# Designing a helical minibinder against a TraR/DksA family regulator

A protein surface rich in charged side chains is already well served by water. To bind there, another protein must replace the hydrogen bonds it displaces, match charges of both signs and cover whatever nonpolar surface lies between them. That was the problem posed by this site on a TraR/DksA family transcriptional regulator from Nitrospira.

Target sequence: MTQPTLDYDHFRATLLTLQRELLAVSATGQEAAQPVELDQTAVGRVSRMDALQQQAMAQAAQQRRHIQLQRIESALQRLENGKFGWCVRCGEEISRKRLDVDPTAPLCIACADGRNP

Starting minibinder, 88 residues: GLSEEEIDEFVDAFYDFVYDVRERELGEEEAAEALYEFIEDYAERGYRAIYDVVKELFEAEGGSLAIFRLSDAADFILRVRRRLRAAR

Modelled complex:
Amino acid sequence: MTQPTLDYDHFRATLLTLQRELLAVSATGQEAAQPVELDQTAVGRVSRMDALQQQAMAQAAQQRRHIQLQRIESALQRLENGKFGWCVRCGEEISRKRLDVDPTAPLCIACADGRNP
Amino acid sequence: GLSEEEIDEFVDAFYDFVYDVRERELGEEEAAEALYEFIEDYAERGYRAIYDVVKELFEAEGGSLAIFRLSDAADFILRVRRRLRAAR
Repeated sequence: MTQPTLDYDHFRATLLTLQRELLAVSATGQEAAQPVELDQTAVGRVSRMDALQQQAMAQAAQQRRHIQLQRIESALQRLENGKFGWCVRCGEEISRKRLDVDPTAPLCIACADGRNP
Repeated sequence: GLSEEEIDEFVDAFYDFVYDVRERELGEEEAAEALYEFIEDYAERGYRAIYDVVKELFEAEGGSLAIFRLSDAADFILRVRRRLRAAR
């Protein structure tokens, strides 16, 4: 039995919009995340630590966007293969409300909880 | 303590709340106020554990609204559910 309450066109449009938005931010974020060359000039120790912290924060943000893009691509593939809305681990339905919040979710909430299915 | 049914009903309501915040495009201050109002309603109905868990986890994240985005939202709700189940 299919998941008759899911609007697959809606989820596809949502995922494509998110993908376009993340790709645009990723291009800008990639420039901001470029490694910062540190040198021994008059820049104080506090200024050097601030630059390293800003670089680390930018790199973490870029990594999170990359992971999100991978999840979006996987969800779009599940739409193409007719597997969207079904837990990839147990095969049970993923709730509509969970997909509304995270259309990239590959697992139902029980499998995502992992330790006590 | 909370029953599994009460926890599941709250999780469903929390999904609806997150979706609503996103649809209304609330700013950070308004969204945080809405979250506190949402869980305060549960505390007033006798569900103090729900209030305490959500508040604790939200403030541990620095009170950031990043928790309302995509998988971050789903992960936050899962962590809340996990904590409520552990408190039984």

All structures and outcomes here were predicted by computation, and none was measured in an experiment.

In the starting model, helix 1 of the binder lay against the target's Lys97, Arg98, Asp100 and Val101. Helix 4 ran from the target's Leu18 and Pro103, past Asp102, to Ile109, Ala112 and Asp113. Each candidate was made by editing the best binder so far, the incumbent, and was compared with it.

## Around the target's Val101 and Asp102

The first candidate, R22L+A73F, sent computed binding sharply down. Binder Arg22 had rested against target Val101 and hydrogen-bonded to its backbone, while Ala73 only grazed it. Leucine's side chain cannot make that bond, and phenylalanine needs more room, but the candidate had no reliable bound structure and either edit could have been responsible.

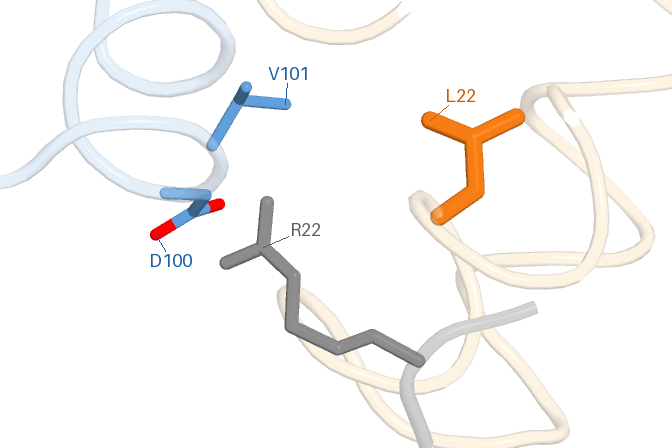
R22L is overlaid on the earlier pose near target Asp100 and Val101, with the old side chain gray, the new one orange and target residues blue. Dashes in these pictures mark polar contacts in a single prediction; the discussion ignores those that don't recur across predictions.

Y15W caused a large decrease in predicted affinity. Binder Tyr15 had nestled among target Lys97, Arg98, Val101 and Ile109, with a hydrogen bond to Arg98. The variant could not be placed with confidence; plausibly, the larger indole, which also lacks the hydroxyl, did not suit this niche.

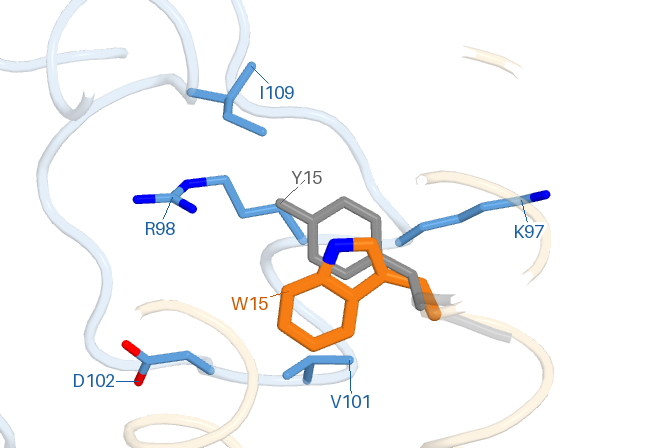
Y15W is overlaid on the earlier pose among target Lys97, Arg98, Val101 and Ile109.

A74V was predicted to be very harmful. Binder Ala74 had sat against target Asp102, and with valine the binding mode became uncertain. A branched side chain may have crowded a spot where helix 4 approached the target closely.

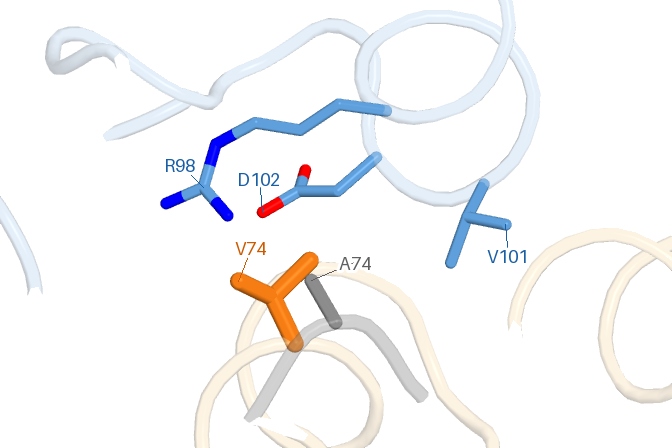
A74V is shown with target Arg98, Val101 and Asp102.

## Helix 4 beside the target's Ile109 and Asp113

With R81Y, computed binding went up, and this candidate became the incumbent. Binder Arg81 had touched target Ile109 and formed a salt bridge with Asp113. Tyrosine lay against both and hydrogen-bonded to target Arg115. Elsewhere, binder Arg85 gained a salt bridge to Asp113, and binder Ser71 a hydrogen bond to target Gln68. The ring probably supplied useful packing while neighboring arginines satisfied the aspartate.

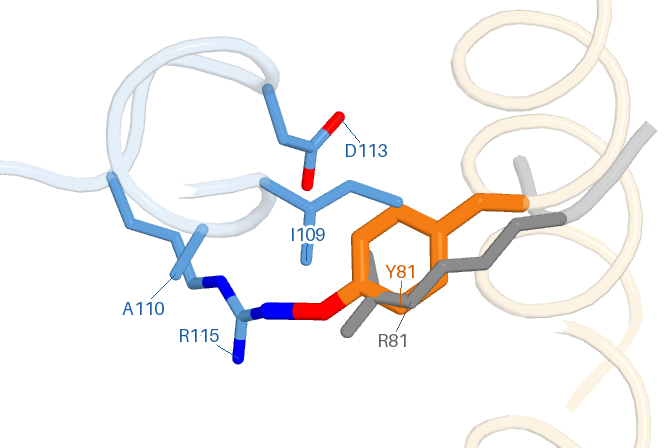
R81Y is shown with target Ile109, Asp113 and Arg115.

## The binder's charged contacts

Predicted affinity fell steeply with R22Y+R82K. Binder Arg22 had hydrogen-bonded to the backbone of target Val101, and binder Arg82 to that of target Ala112 while also pairing with Asp113. Both guanidinium groups were removed together and no dependable complex emerged, so their contributions could not be separated.

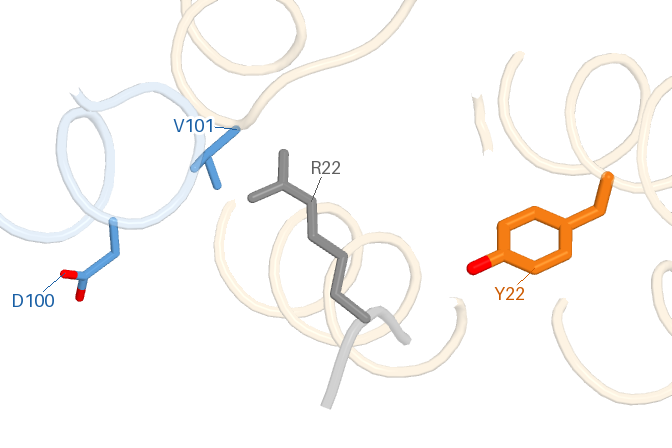
R22Y is superimposed on the earlier pose beside target Asp100 and Val101.

R22L alone was predicted to be severely harmful. Replacing this arginine was thus enough to leave the binder without a trustworthy placement. Its long reach to the backbone of target Val101 was probably what mattered, since neither leucine nor tyrosine offers the same flexible hydrogen-bond donor.

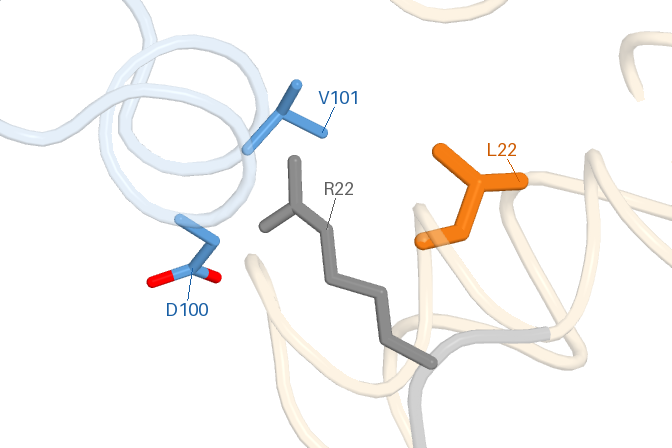
R22L is superimposed on the earlier pose beside target Asp100 and Val101.

D12V drove computed binding far down. Binder Asp12 had touched target Lys97, although without a salt bridge in this incumbent. The variant's position was uncertain, but a reasonable inference is that the lysine favored a nearby negative charge. Valine's poor helix propensity may have added to the cost.

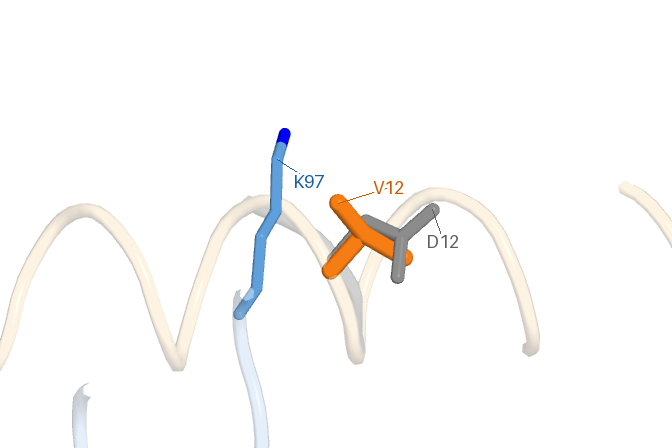
D12V is laid over the earlier pose next to target Lys97.

## Along the face of helix 4

A74E+R85F greatly decreased predicted affinity. The first edit put an acid where binder Ala74 had met target Asp102. The second removed binder Arg85, which had paired with target Asp113 while lying against the like-charged Arg115. Repulsion, crowding and the lost salt bridge were all possible causes, with no reliable structure to distinguish them.

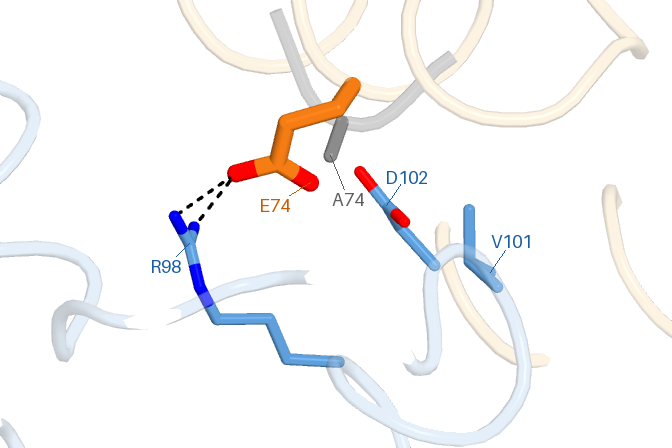
A74E is shown with target Arg98, Val101 and Asp102.

Computed binding went down with L78H. Binder Leu78 had covered target Ala112 and Asp113. Histidine kept those contacts, reached Ile109 and hydrogen-bonded to the Ala112 backbone. However, binder Tyr81 lost its contact with Asp113 and its bond to Arg115, and binder Arg82 lost its salt bridge. The local gain apparently came at too high a cost to the neighbors.

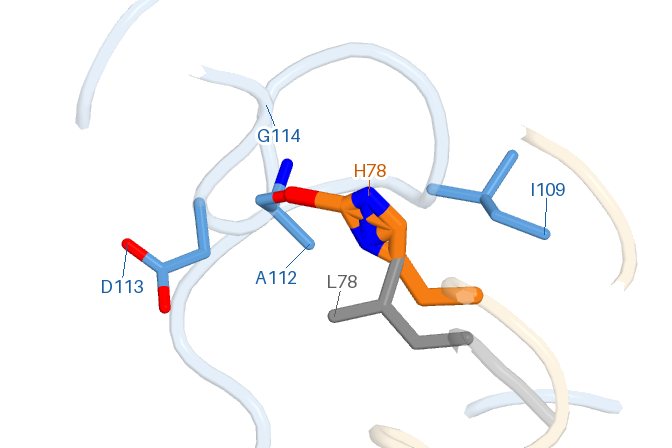
L78H is shown with target Ile109, Ala112 and Asp113.

A73R+R85L was predicted to do great harm. A long cation replaced binder Ala73, at the fringe of target Val101, and leucine could not reproduce the salt bridge from binder Arg85 to target Asp113. No convincing complex was found. Both replacements of Arg85 had fared badly, but neither was tested alone.

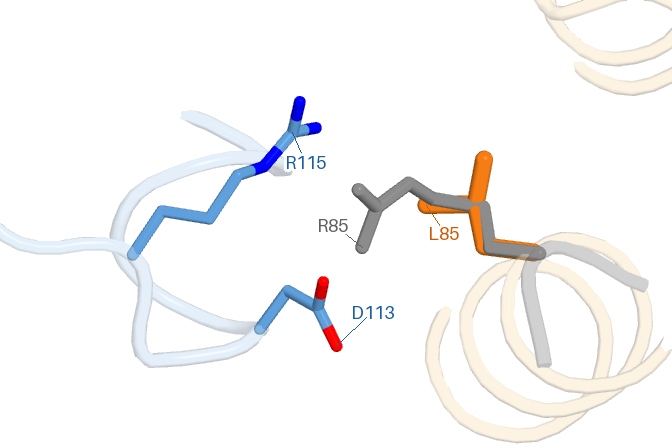
R85L is laid over the earlier pose near target Asp113 and Arg115.

## The target's Leu18 and the rim around Val101

L70W+A74R brought a steep drop in computed binding. In the incumbent, binder Leu70 had leaned on target Leu18 and Gln68, and binder Ala74 on target Asp102. Both edits added bulk, and the docking became unreliable. This fitted a size limit at position 74, although the tryptophan could also have contributed.

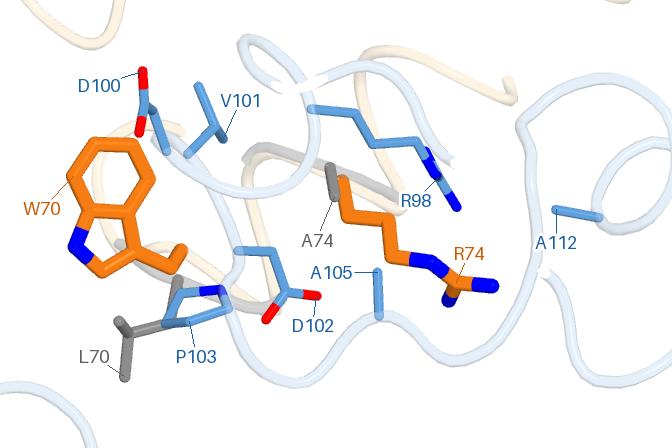
L70W+A74R is overlaid on the earlier pose around target Val101, Asp102 and Pro103.

Y19L+L70F increased predicted affinity, and both edits joined R81Y in the incumbent. Binder Tyr19 had contacted target Asp100, whereas leucine also reached Val101. Binder Phe70 kept the contact with target Leu18 but gave up Gln68. Binder Asp12 gained a salt bridge to target Lys97, while binder Arg69 came near the like-charged target Arg64. Better nonpolar packing and the new ion pair may have outweighed that repulsion, but neither edit could be credited individually.

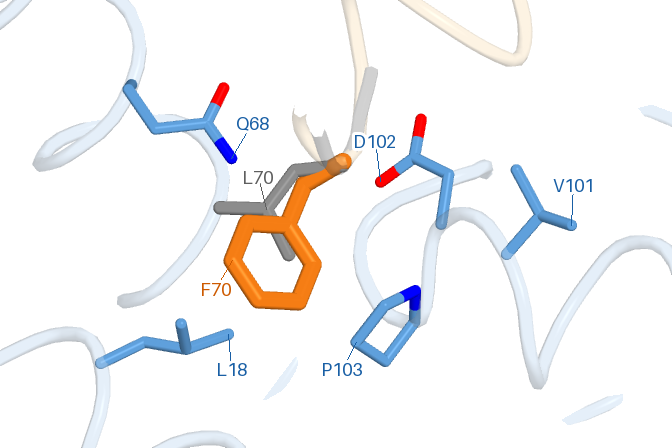
L70F is shown with target Leu18, Gln68 and Pro103.

A73Q was predicted to be harmful. Glutamine, like the alanine before it, only brushed target Val101, and binder Arg22 gained a hydrogen bond to the backbone of target Asp100. These contacts did not explain the decline.

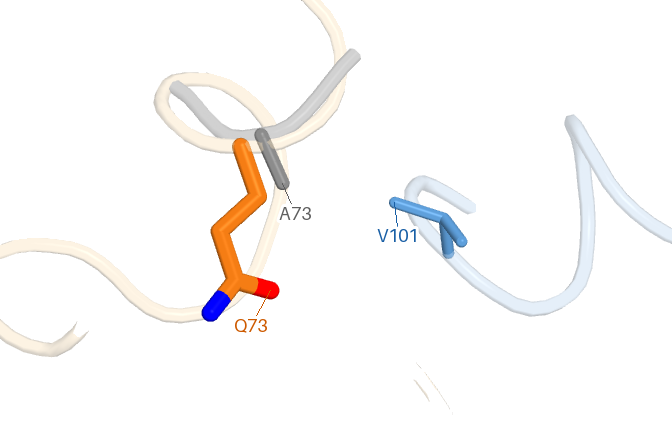
A73Q is shown beside target Val101.

## The target helix bearing Ile109 and Ala112

With V11D, predicted affinity decreased sharply. Binder Val11 had rested on target Ile109, but aspartate made no lasting contact with the target. Binder Arg22 gained a bond to the target's Asp100 backbone, and binder Arg69 no longer sat close to target Arg64, yet neither change compensated. A carboxylate was probably a poor substitute for nonpolar cover on an isoleucine.

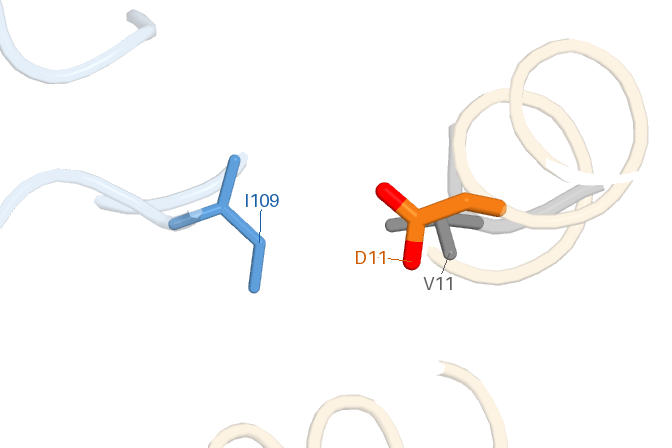
V11D is shown beside target Ile109.

L78Y+R82K lowered computed binding. Binder Tyr78 kept leucine's contacts with target Ala112 and Asp113, reached Gly114 and hydrogen-bonded to the Ala112 backbone. Binder Lys82, however, retained neither arginine's backbone bond nor its salt bridge, and binder Arg85 also lost its bridge to Asp113. As with histidine, a ring at position 78 coincided with lost ion pairing, though here the lysine could have been the cause.

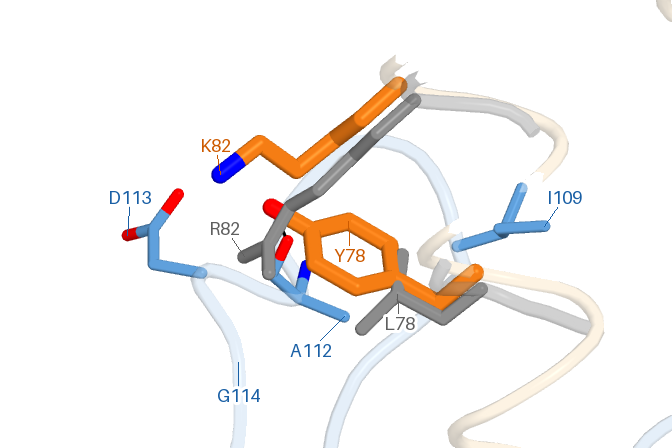
L78Y+R82K is shown with target Ile109, Ala112, Asp113 and Gly114.

## The edges near the target's Gln68 and Asp100

F70N was predicted to be harmless but no real help, so the incumbent stayed. Binder Phe70 had pressed against target Leu18, whereas asparagine only skimmed Leu18, Gln68, Val101 and Asp102. The close approach of binder Arg69 to target Arg64 also disappeared. Either the ring contributed little, or reduced repulsion offset its loss.

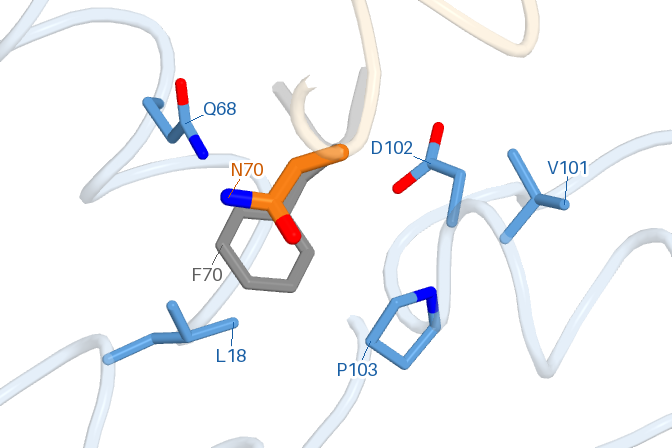
F70N is shown with target Leu18, Gln68, Val101 and Asp102.

L19V left computed binding about level and was not kept. Valine still touched target Asp100 but fell short of Val101. The salt bridge from binder Asp12 to target Lys97 was lost, as was the like-charge approach of binder Arg69 to target Arg64, so the changes may have roughly canceled.

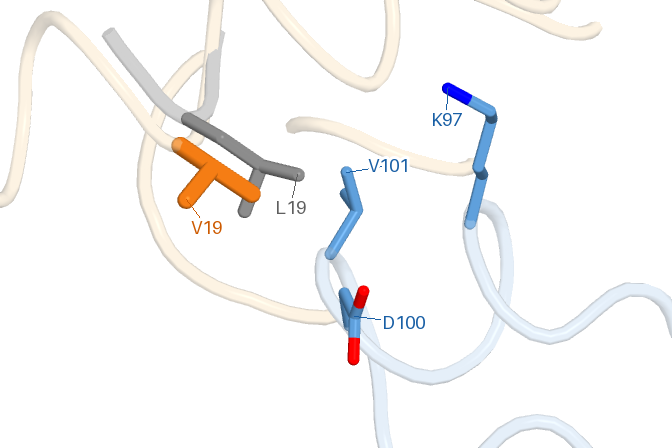
L19V is shown with target Lys97, Asp100 and Val101.

Predicted affinity was essentially unchanged by F70S+S71P, and the incumbent was retained. Binder Ser70 gave up target Leu18 and only grazed Val101. Binder Pro71 exchanged serine's hydrogen bond to target Gln68 for contact with Asp102, and binder Arg69 again parted from target Arg64. Proline was probably tolerated because a helix's first turn does not need its backbone NH groups for helical hydrogen bonds.

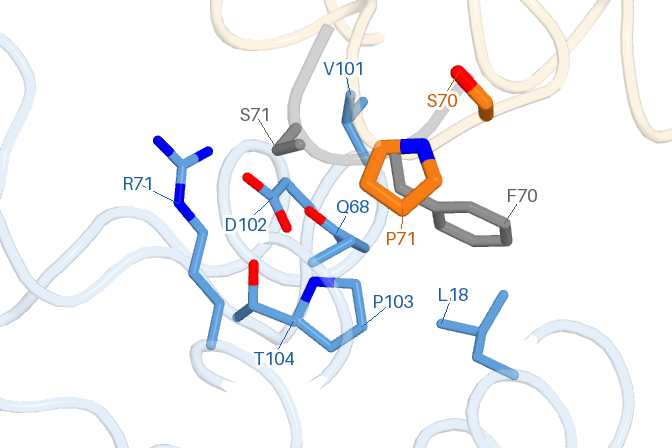
F70S+S71P is shown with target Leu18, Gln68, Val101 and Asp102.

## The interface as a whole

The best design carried Y19L+L70F+R81Y. Its computed binding was far above that of the start, and its interface was predicted with confidence.

Final sequence: GLSEEEIDEFVDAFYDFVLDVRERELGEEEAAEALYEFIEDYAERGYRAIYDVVKELFEAEGGSLAIFRFSDAADFILRVYRRLRAAR

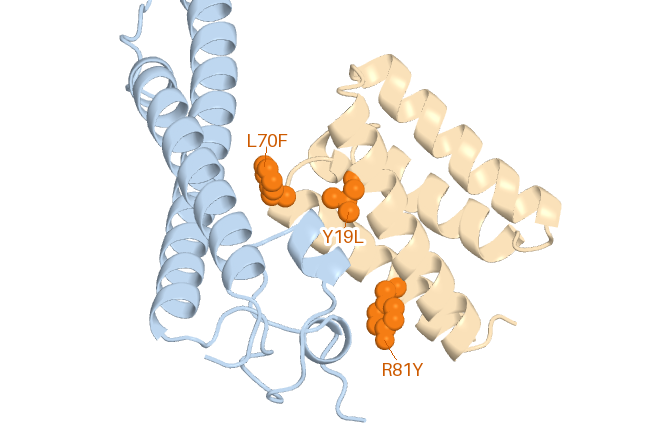
The final complex is shown with the target pale blue, the binder pale orange and the side chains changed by Y19L+L70F+R81Y as orange spheres.

On binder helix 1, the predictions favored nonpolar Val11 against target Ile109, acidic Asp12 near Lys97, Tyr15 bonded to Arg98, and Arg22 reaching the Val101 backbone. A single replacement at each was very costly. Binder Asp16 and Glu4 also formed salt bridges, to target Lys97 and Arg115 respectively, but were never varied.

On binder helix 4, the predictions favored small alanines at 73 and 74, leucine at 78 and tyrosine at 81. Arginines at 82 and 85 appeared to suit target Asp113, although they were changed only in paired edits. The edges of the binder were more permissive, accepting leucine or valine at 19, phenylalanine or asparagine at 70, and serine at 70 together with proline at 71.

By these predictions, the changes to avoid were extra bulk at binder positions 15, 73 and 74, an acid facing target Ile109, loss of the binder's Asp12 or Arg22, and new hydrogen bonds that came at the expense of the network around target Asp113.